Target, translation initiation factor IF-1 from the Parcubacteria group: MKLDQKKTGTGVVLEALPGATFRVKLQDDAEILGYLAGKMRLHHIRVLPGDRVTVELSPDGRRGRITRRL

Starting binder: DYYDFYFNDFLIFDMFPRLNFAIGEPSVSNEDIYRLARYYYDRLRRRYERRGDRRAREFLDKLRRVIDLARRGLRRELRKAYLLLEEEYMEYQ

Co-folded model of the target and the binder:
């Protein structure tokens, strides 16, 4: 398993967008579009503006997979 | 990279967001989910079928079961099967 191949970050949810996506501001001030990981959907975990989240980032750093509500 | 199924951005940042959303929206019909899942299955199958990648073949088999559940209109089973498939893929990265 290549644990360090995944880029992860933390950020704050800024707004909920159409299509179950979220605008998230990362600690470096980058803004990304994130979607809720399947495990969060399975457990009915919701995020709201202001929530802190963990995000697995795409290689270009513009998209993310939200894996945890902090 | 020849083994791009591992950490595959097409799955993680194209397929997963779209199917993840569609399965969770009551207004998206089982027919639409079937067609969307078939689209991804056909693209992945064309890329991986003849490469001998056991993990890709196991993923495709599970995706075929998702497609069958969508065709049969078994929405609760469909949602669970798909979201578990997504989690399994990410767990073994």
């Amino acid at each position: 398993m290549k644990l360090d191949q995944k880029k992860t970050g933390t950020g704050v949810v800024l707004e909920a967008l159409p299509g179950a996506t979220f605008r998230v501001k990362l600690q470096d001030d980058a803004e990304i579009l994130g979607y809720l990981a399947g495990k969060m959907r399975l457990h009915h975990i919701r995020v709201l503006p202001g929530d802190r989240v963990t995000v697995e980032l795409s290689p270009d750093g513009r998209r993310g997979r939200i894996t945890r509500r902090l | 990279d020849y083994y791009d199924f591992y950490f595959n951005d097409f799955l993680i940042f194209d397929m997963f967001p779209r199917l993840n959303f569609a399965i969770g929206e009551p207004s998206v019909s089982n027919e639409d989910i079937y067609r969307l899942a078939r689209y991804y299955y056909d693209r992945l199958r064309r890329r991986y079928e003849r490469r001998g990648d056991r993990r890709a073949r196991e993923f495709l088999d599970k995706l075929r079961r998702v497609i069958d559940l969508a065709r049969r209109g078994l929405r609760r089973e469909l949602r669970k099967a798909y979201l578990l498939l997504e989690e399994e893929y990410m767990e073994y990265q």

The target site spans a strand surface (Thr21, Leu33 to Leu36, Glu56, Leu57, Arg63 to Arg65), a helical stretch (Gly38, Lys39, Arg41, Leu42) and loops carrying Lys6, Ala20 and Pro59. The binder meets it mainly through helices 1 and 4. All structures and binding changes here are computed, not measured in the lab. Each variant is built on and compared with the reference, the best design so far.

## Tyr92

Is Y92R tolerated without loss of predicted affinity? Yes, predicted affinity even improves, and the mutation is kept. Neither tyrosine nor arginine at this helix 4 position holds a lasting contact with the target. The binder's Phe13 newly rests against target Tyr35, but nothing at position 92 directly explains the gain.

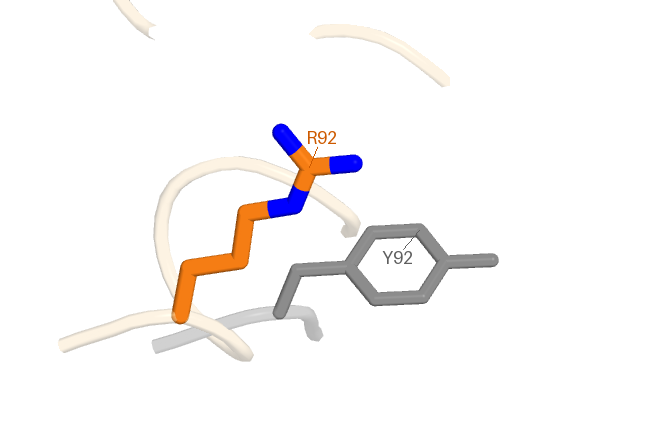
Y92R, with the old side chain gray and the new one orange; target residues, blue in these close-ups, are too distant to appear. Throughout, dashed lines are the polar contacts of just the one model drawn; only those that persist from model to model count as bonds in the text.

## Asn20

Is the N20S variant predicted to be the better binder here? No, it is predicted comparable, so the reference stands. Asn20 in helix 1 hydrogen-bonds to the backbone of target Leu36, while the shorter serine only grazes that region. Binder Phe21 gains contact with target Arg41 as binder Phe16 leaves target Tyr35, and these changes may offset one another.

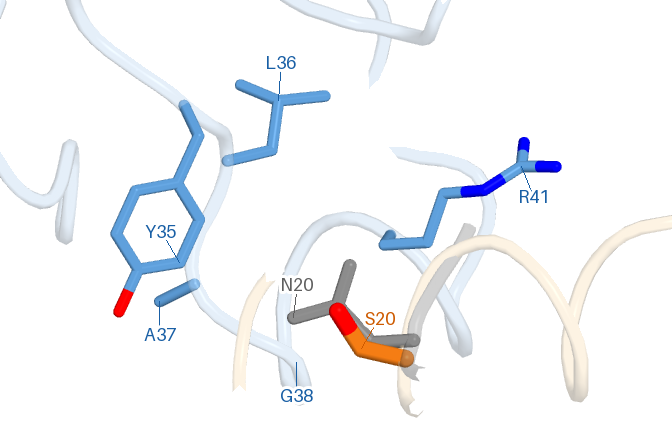
N20S with target Tyr35, Leu36, Gly38 and Arg41.

## Tyr89

Is the Y89F variant worth pursuing for binding? Not on this prediction, which is about unchanged. Neither ring engages the target consistently from this helix 4 position, so the hydroxyl seems dispensable. Binder Gln93 loses contact with target Lys6 at no evident cost.

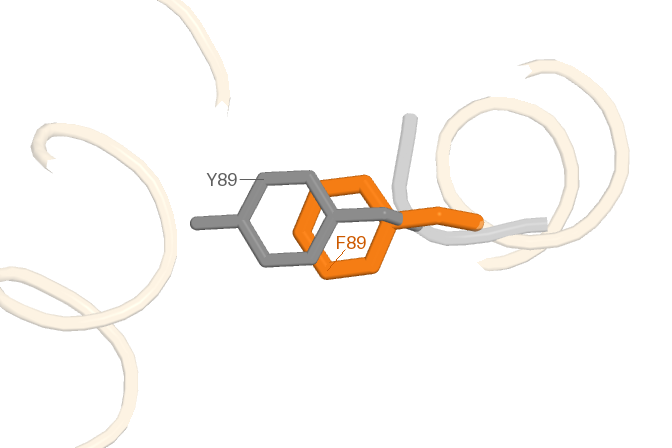
Y89F, with no target residue near enough to draw.

## Met90

Is M90W tolerated without loss of predicted affinity? Yes, it is predicted to bind better and becomes the reference. Met90 in helix 4 leans on target Arg65 alone. Tryptophan keeps that contact, spreads across Tyr35, Glu56, Leu57, Ser58 and Gly64, and hydrogen-bonds to Tyr35. Its broad ring probably suits a surface left open by side-chain-free Gly64.

The binder also shifts: its Glu86 gains a hydrogen bond to target Tyr35, while its Ile12 and Phe13 give up backbone hydrogen bonds to target Tyr35 and Arg63, respectively.

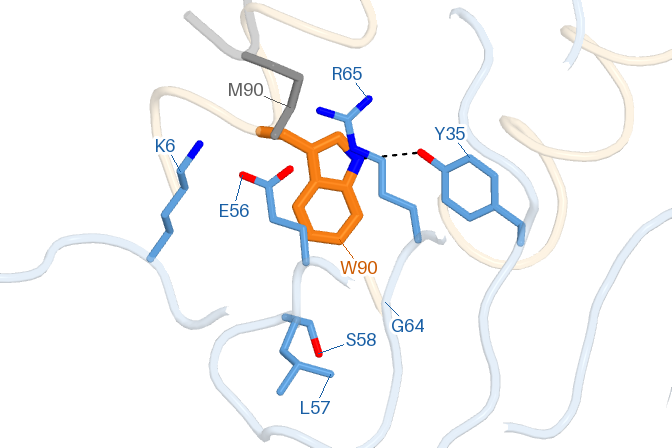
M90W with target Tyr35, Glu56, Leu57, Ser58, Gly64 and Arg65.

## Glu87

Is the E87R variant predicted to be the better binder here? No, it is predicted far worse, with no reliable placement on the target. Glu87 in helix 4 forms a salt bridge with target Arg65. Reversing the charge probably replaces that attraction with repulsion, with target Lys39 also nearby.

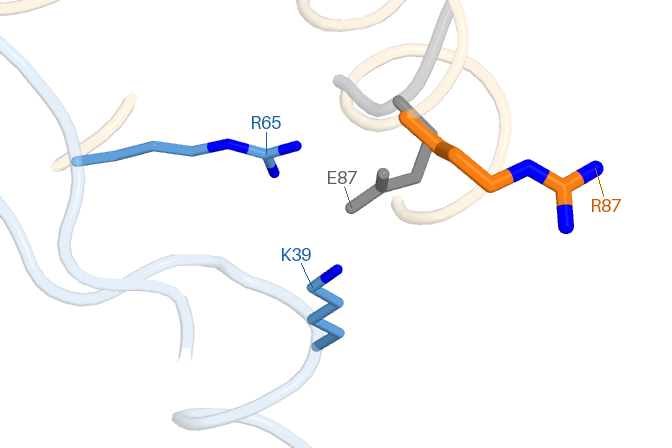
E87R overlaid on the reference pose, with target Lys39 and Arg65.

## Tyr82

Is the Y82F variant worth pursuing for binding? No, it is predicted to bind worse. Tyr82 in helix 4 only brushes target Gly38 and Leu42, and phenylalanine loses even that. Binder Asn20 also lets go of target Leu36 and Arg41, and binder Ile23 of Leu42. The hydroxyl may help seat this region indirectly.

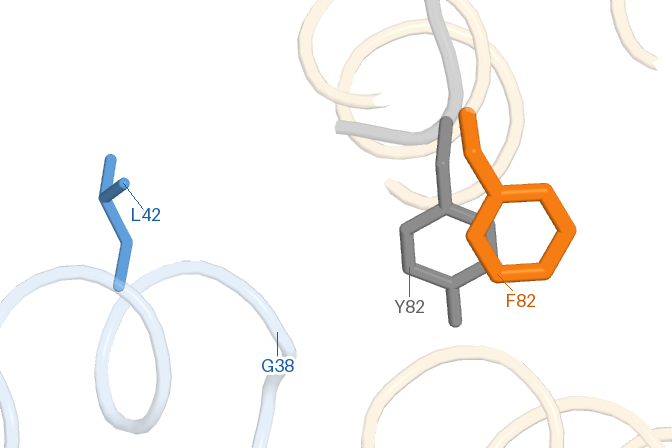
Y82F with target Gly38 and Leu42.

## Glu25

Is E25N tolerated without loss of predicted affinity? No, predicted affinity falls sharply, and the binder's position becomes uncertain. Glu25, in the loop after helix 1, forms a salt bridge with target Arg41. Asparagine is shorter and neutral, so losing that charge pair is a plausible cause.

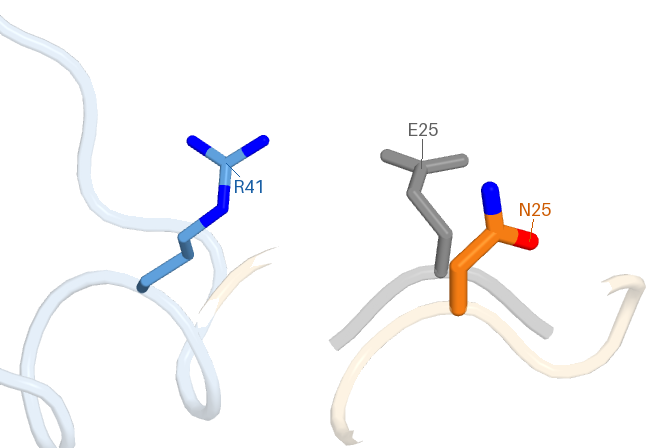
E25N with target Arg41.

## Arg79 and Glu91

Is the R79P/E91D variant predicted to be the better binder here? No, it is predicted worse. Arg79 lies against target Leu42 and hydrogen-bonds to its backbone. Proline does neither and may distort helix 4, and binder Ile23 and Leu83 lose Leu42 too. Asp91 adds a salt bridge to target Lys6 that Glu91 lacks. The losses around Leu42 probably outweigh it, though the mutations are not tested separately.

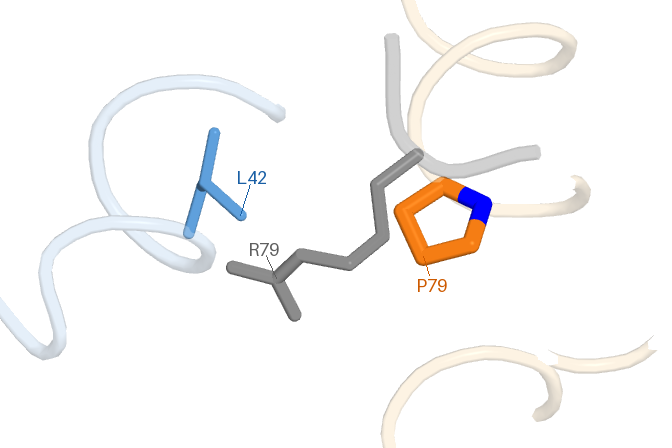
R79P with target Leu42.

## Trp90

Is the W90K variant worth pursuing for binding? No, it is predicted to bind far worse, and no dependable complex emerges. Lysine cannot reproduce the ring's broad cover from target Tyr35 to Gly64, and it brings positive charge near target Arg65. Either could explain why it fares poorly where neutral methionine is workable.

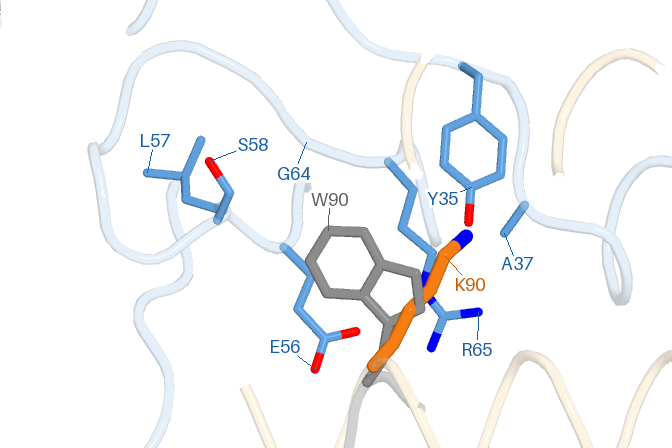
W90K overlaid on the reference pose, with target Tyr35, Glu56, Leu57, Gly64 and Arg65.

## Pro17 and Phe21

Is P17A/F21Y tolerated without loss of predicted affinity? Yes, predicted affinity rises, and both helix 1 mutations enter the reference. Alanine keeps proline's contact with target Tyr35 but drops Thr21. Tyrosine keeps phenylalanine's contact with target Arg41 and adds Ala20. Binder Phe10 and Phe13 newly reach target Arg63 and Gly34, respectively. Removing proline may let the helix settle better, but neither mutation can be credited alone.

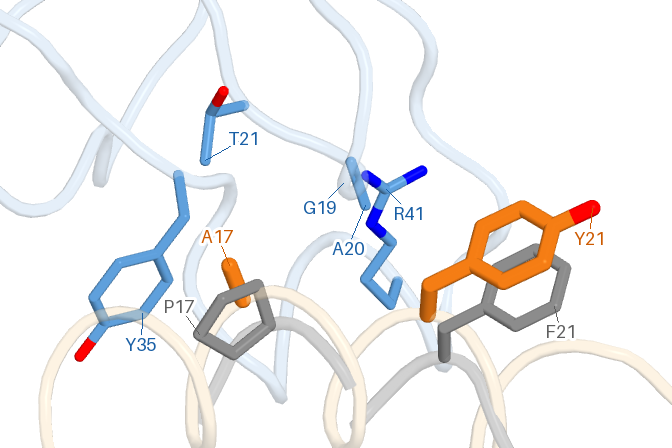
P17A/F21Y with target Ala20, Thr21, Tyr35 and Arg41.

## Arg50 and Glu86

Is the R50S/E86D variant predicted to be the better binder here? No, it is predicted worse. Position 50 in helix 2 stays clear of the target with either residue. In helix 4, Asp86 retains glutamate's hydrogen bond to the target Gly38 backbone and its salt bridge with Arg65, but no longer lies against that arginine. Binder Glu87 loses its own bridge to Arg65. The shorter acid may be responsible, although R50S could affect the fold.

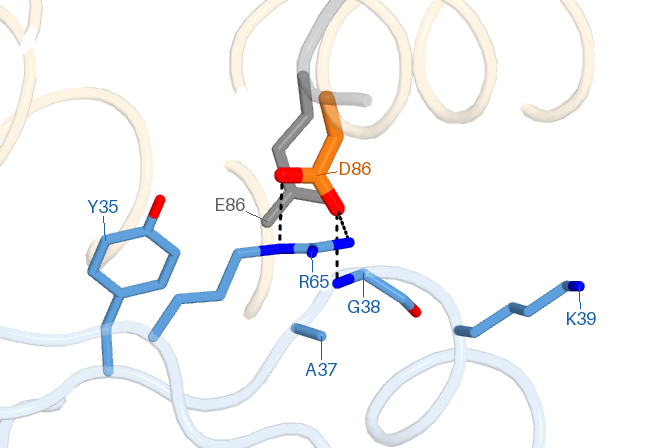
E86D with target Tyr35, Gly38, Lys39 and Arg65.

## Glu86 and Glu91

Is the E86Y/E91L variant worth pursuing for binding? No, predicted binding is much poorer, and the model cannot settle on an arrangement. Tyrosine replaces the acid linking target Gly38 and Arg65 with a bulky, neutral ring. Glu91 has no persistent target contact, which makes position 86 the likelier cause, though both mutations remove negative charge near a basic site.

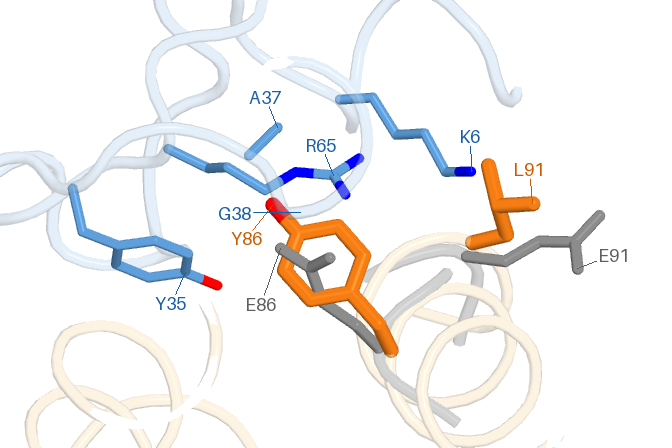
E86Y/E91L overlaid on the reference pose, with target Lys6, Tyr35, Gly38 and Arg65.

## Ala17

Is A17M tolerated without loss of predicted affinity? No, predicted affinity drops steeply. Methionine keeps alanine's contact with target Tyr35 and adds Thr21, but binder Phe13 loses target Thr21 and Gly34, and binder Tyr21 moves from target Ala20 to Gly19. The long side chain probably crowds its aromatic neighbors. A salt bridge from binder Glu25 to target Arg41 reappears without rescuing the variant.

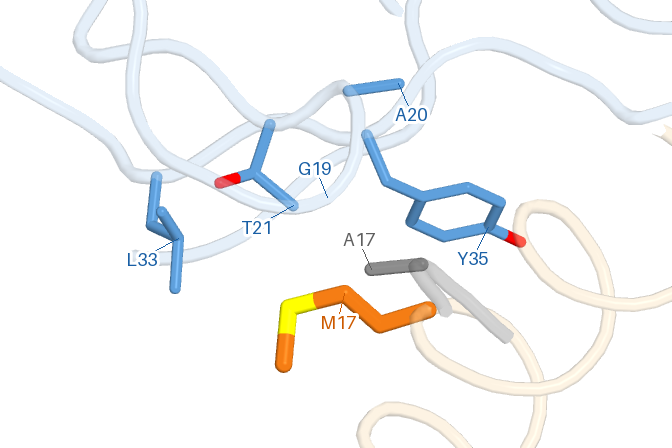
A17M with target Gly19, Ala20, Thr21, Leu33 and Tyr35.

## Phe7

Is the F7M variant predicted to be the better binder here? No, the two are predicted comparable, and phenylalanine stays. Both side chains rest on target Pro59 from the loop before helix 1, suggesting that this nonpolar contact does not require a ring.

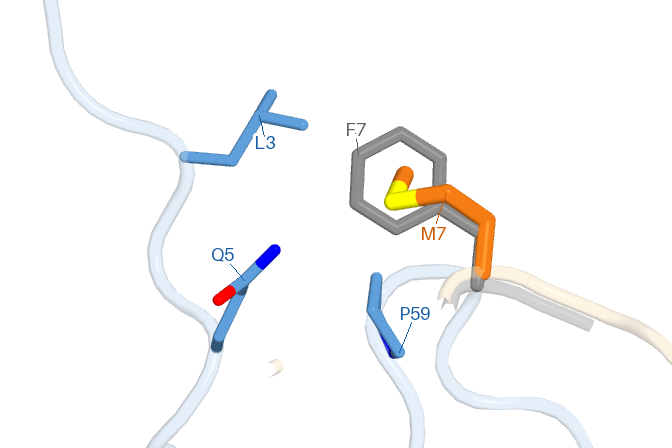
F7M with target Leu3, Gln5 and Pro59.

## Phe13 and Glu86

Is the F13D/E86D variant worth pursuing for binding? No, it is predicted far worse, with no trustworthy binding geometry. Phe13 in helix 1 covers target Thr21, Leu33, Gly34, Tyr35 and Arg63, and aspartate would put a small, charged group on that largely uncharged patch. E86D again shortens the acid facing target Arg65. Since R50S/E86D suffers less, F13D is the main suspect, although it is not tested alone.

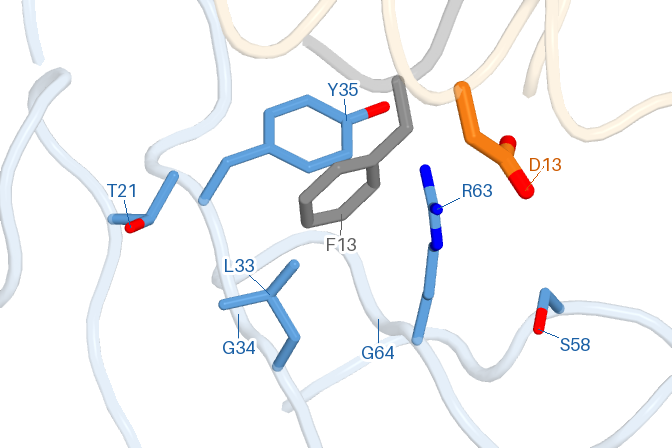
F13D overlaid on the reference pose, with target Thr21, Leu33, Gly34, Tyr35 and Arg63.

## Asn20 revisited

Is N20S tolerated on this reference without loss of predicted affinity? Yes, it is now predicted to bind better, and it is kept. Serine stays against target Tyr35 and trades asparagine's hydrogen bond to the Leu36 backbone for one to the Gly38 backbone. Binder Asn8 gains contact with target Pro59, and binder Glu86 with Tyr35. The same mutation makes little difference before M90W and P17A/F21Y, so those changes may have brought Gly38 within serine's reach.

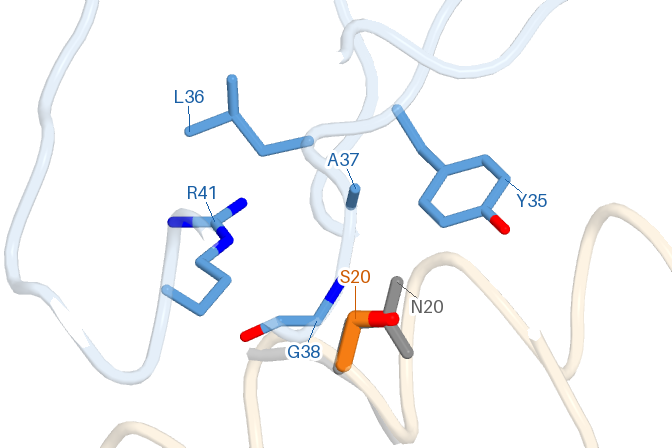
N20S with target Tyr35, Leu36, Gly38 and Arg41.

## What the target wants

The best design carries P17A/N20S/F21Y/M90W/Y92R. It is predicted to bind far better than the start, with a confidently modelled interface.

Its sequence: DYYDFYFNDFLIFDMFARLSYAIGEPSVSNEDIYRLARYYYDRLRRRYERRGDRRAREFLDKLRRVIDLARRGLRRELRKAYLLLEEEYWERQ

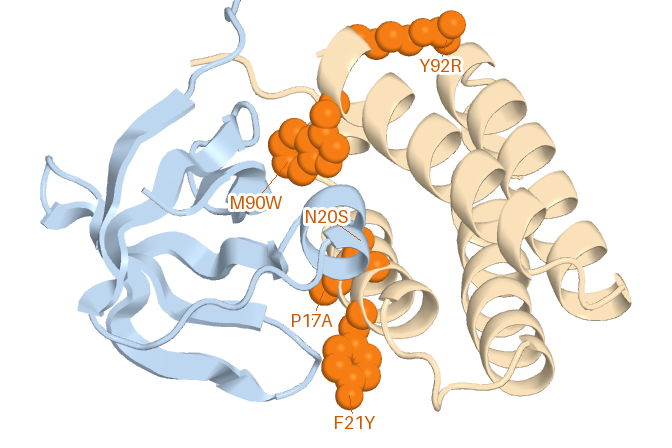
The final complex, with the target pale blue, the binder pale orange and side chains that differ from the start as orange spheres.

The predictions favor broad aromatic side chains on the strands around target Tyr35, supplied by binder Phe13 and Trp90. Along helix 1, they favor a small residue at 17, a serine at 20 that can reach the target Gly38 backbone, and tyrosine at 21 beside target Ala20 and Arg41, though Ala17 and Tyr21 are supported as a pair.

They also favor glutamates at binder positions 86 and 87 facing target Arg65. Glu25 is worth retaining, even though its bridge to target Arg41 does not persist in the best design. Binder Ile23, Arg79 and Leu83 cover target Leu42, with Tyr82 preferred over phenylalanine nearby. Position 7 accepts either phenylalanine or methionine, and Arg92 helps for reasons the contacts leave unclear.

The predictions argue against positive charge at 87 or 90 and a long side chain at 17. With less certainty, because they come from paired mutations, they also disfavor aspartate at 13, proline at 79, and shortening or replacing the acid at 86.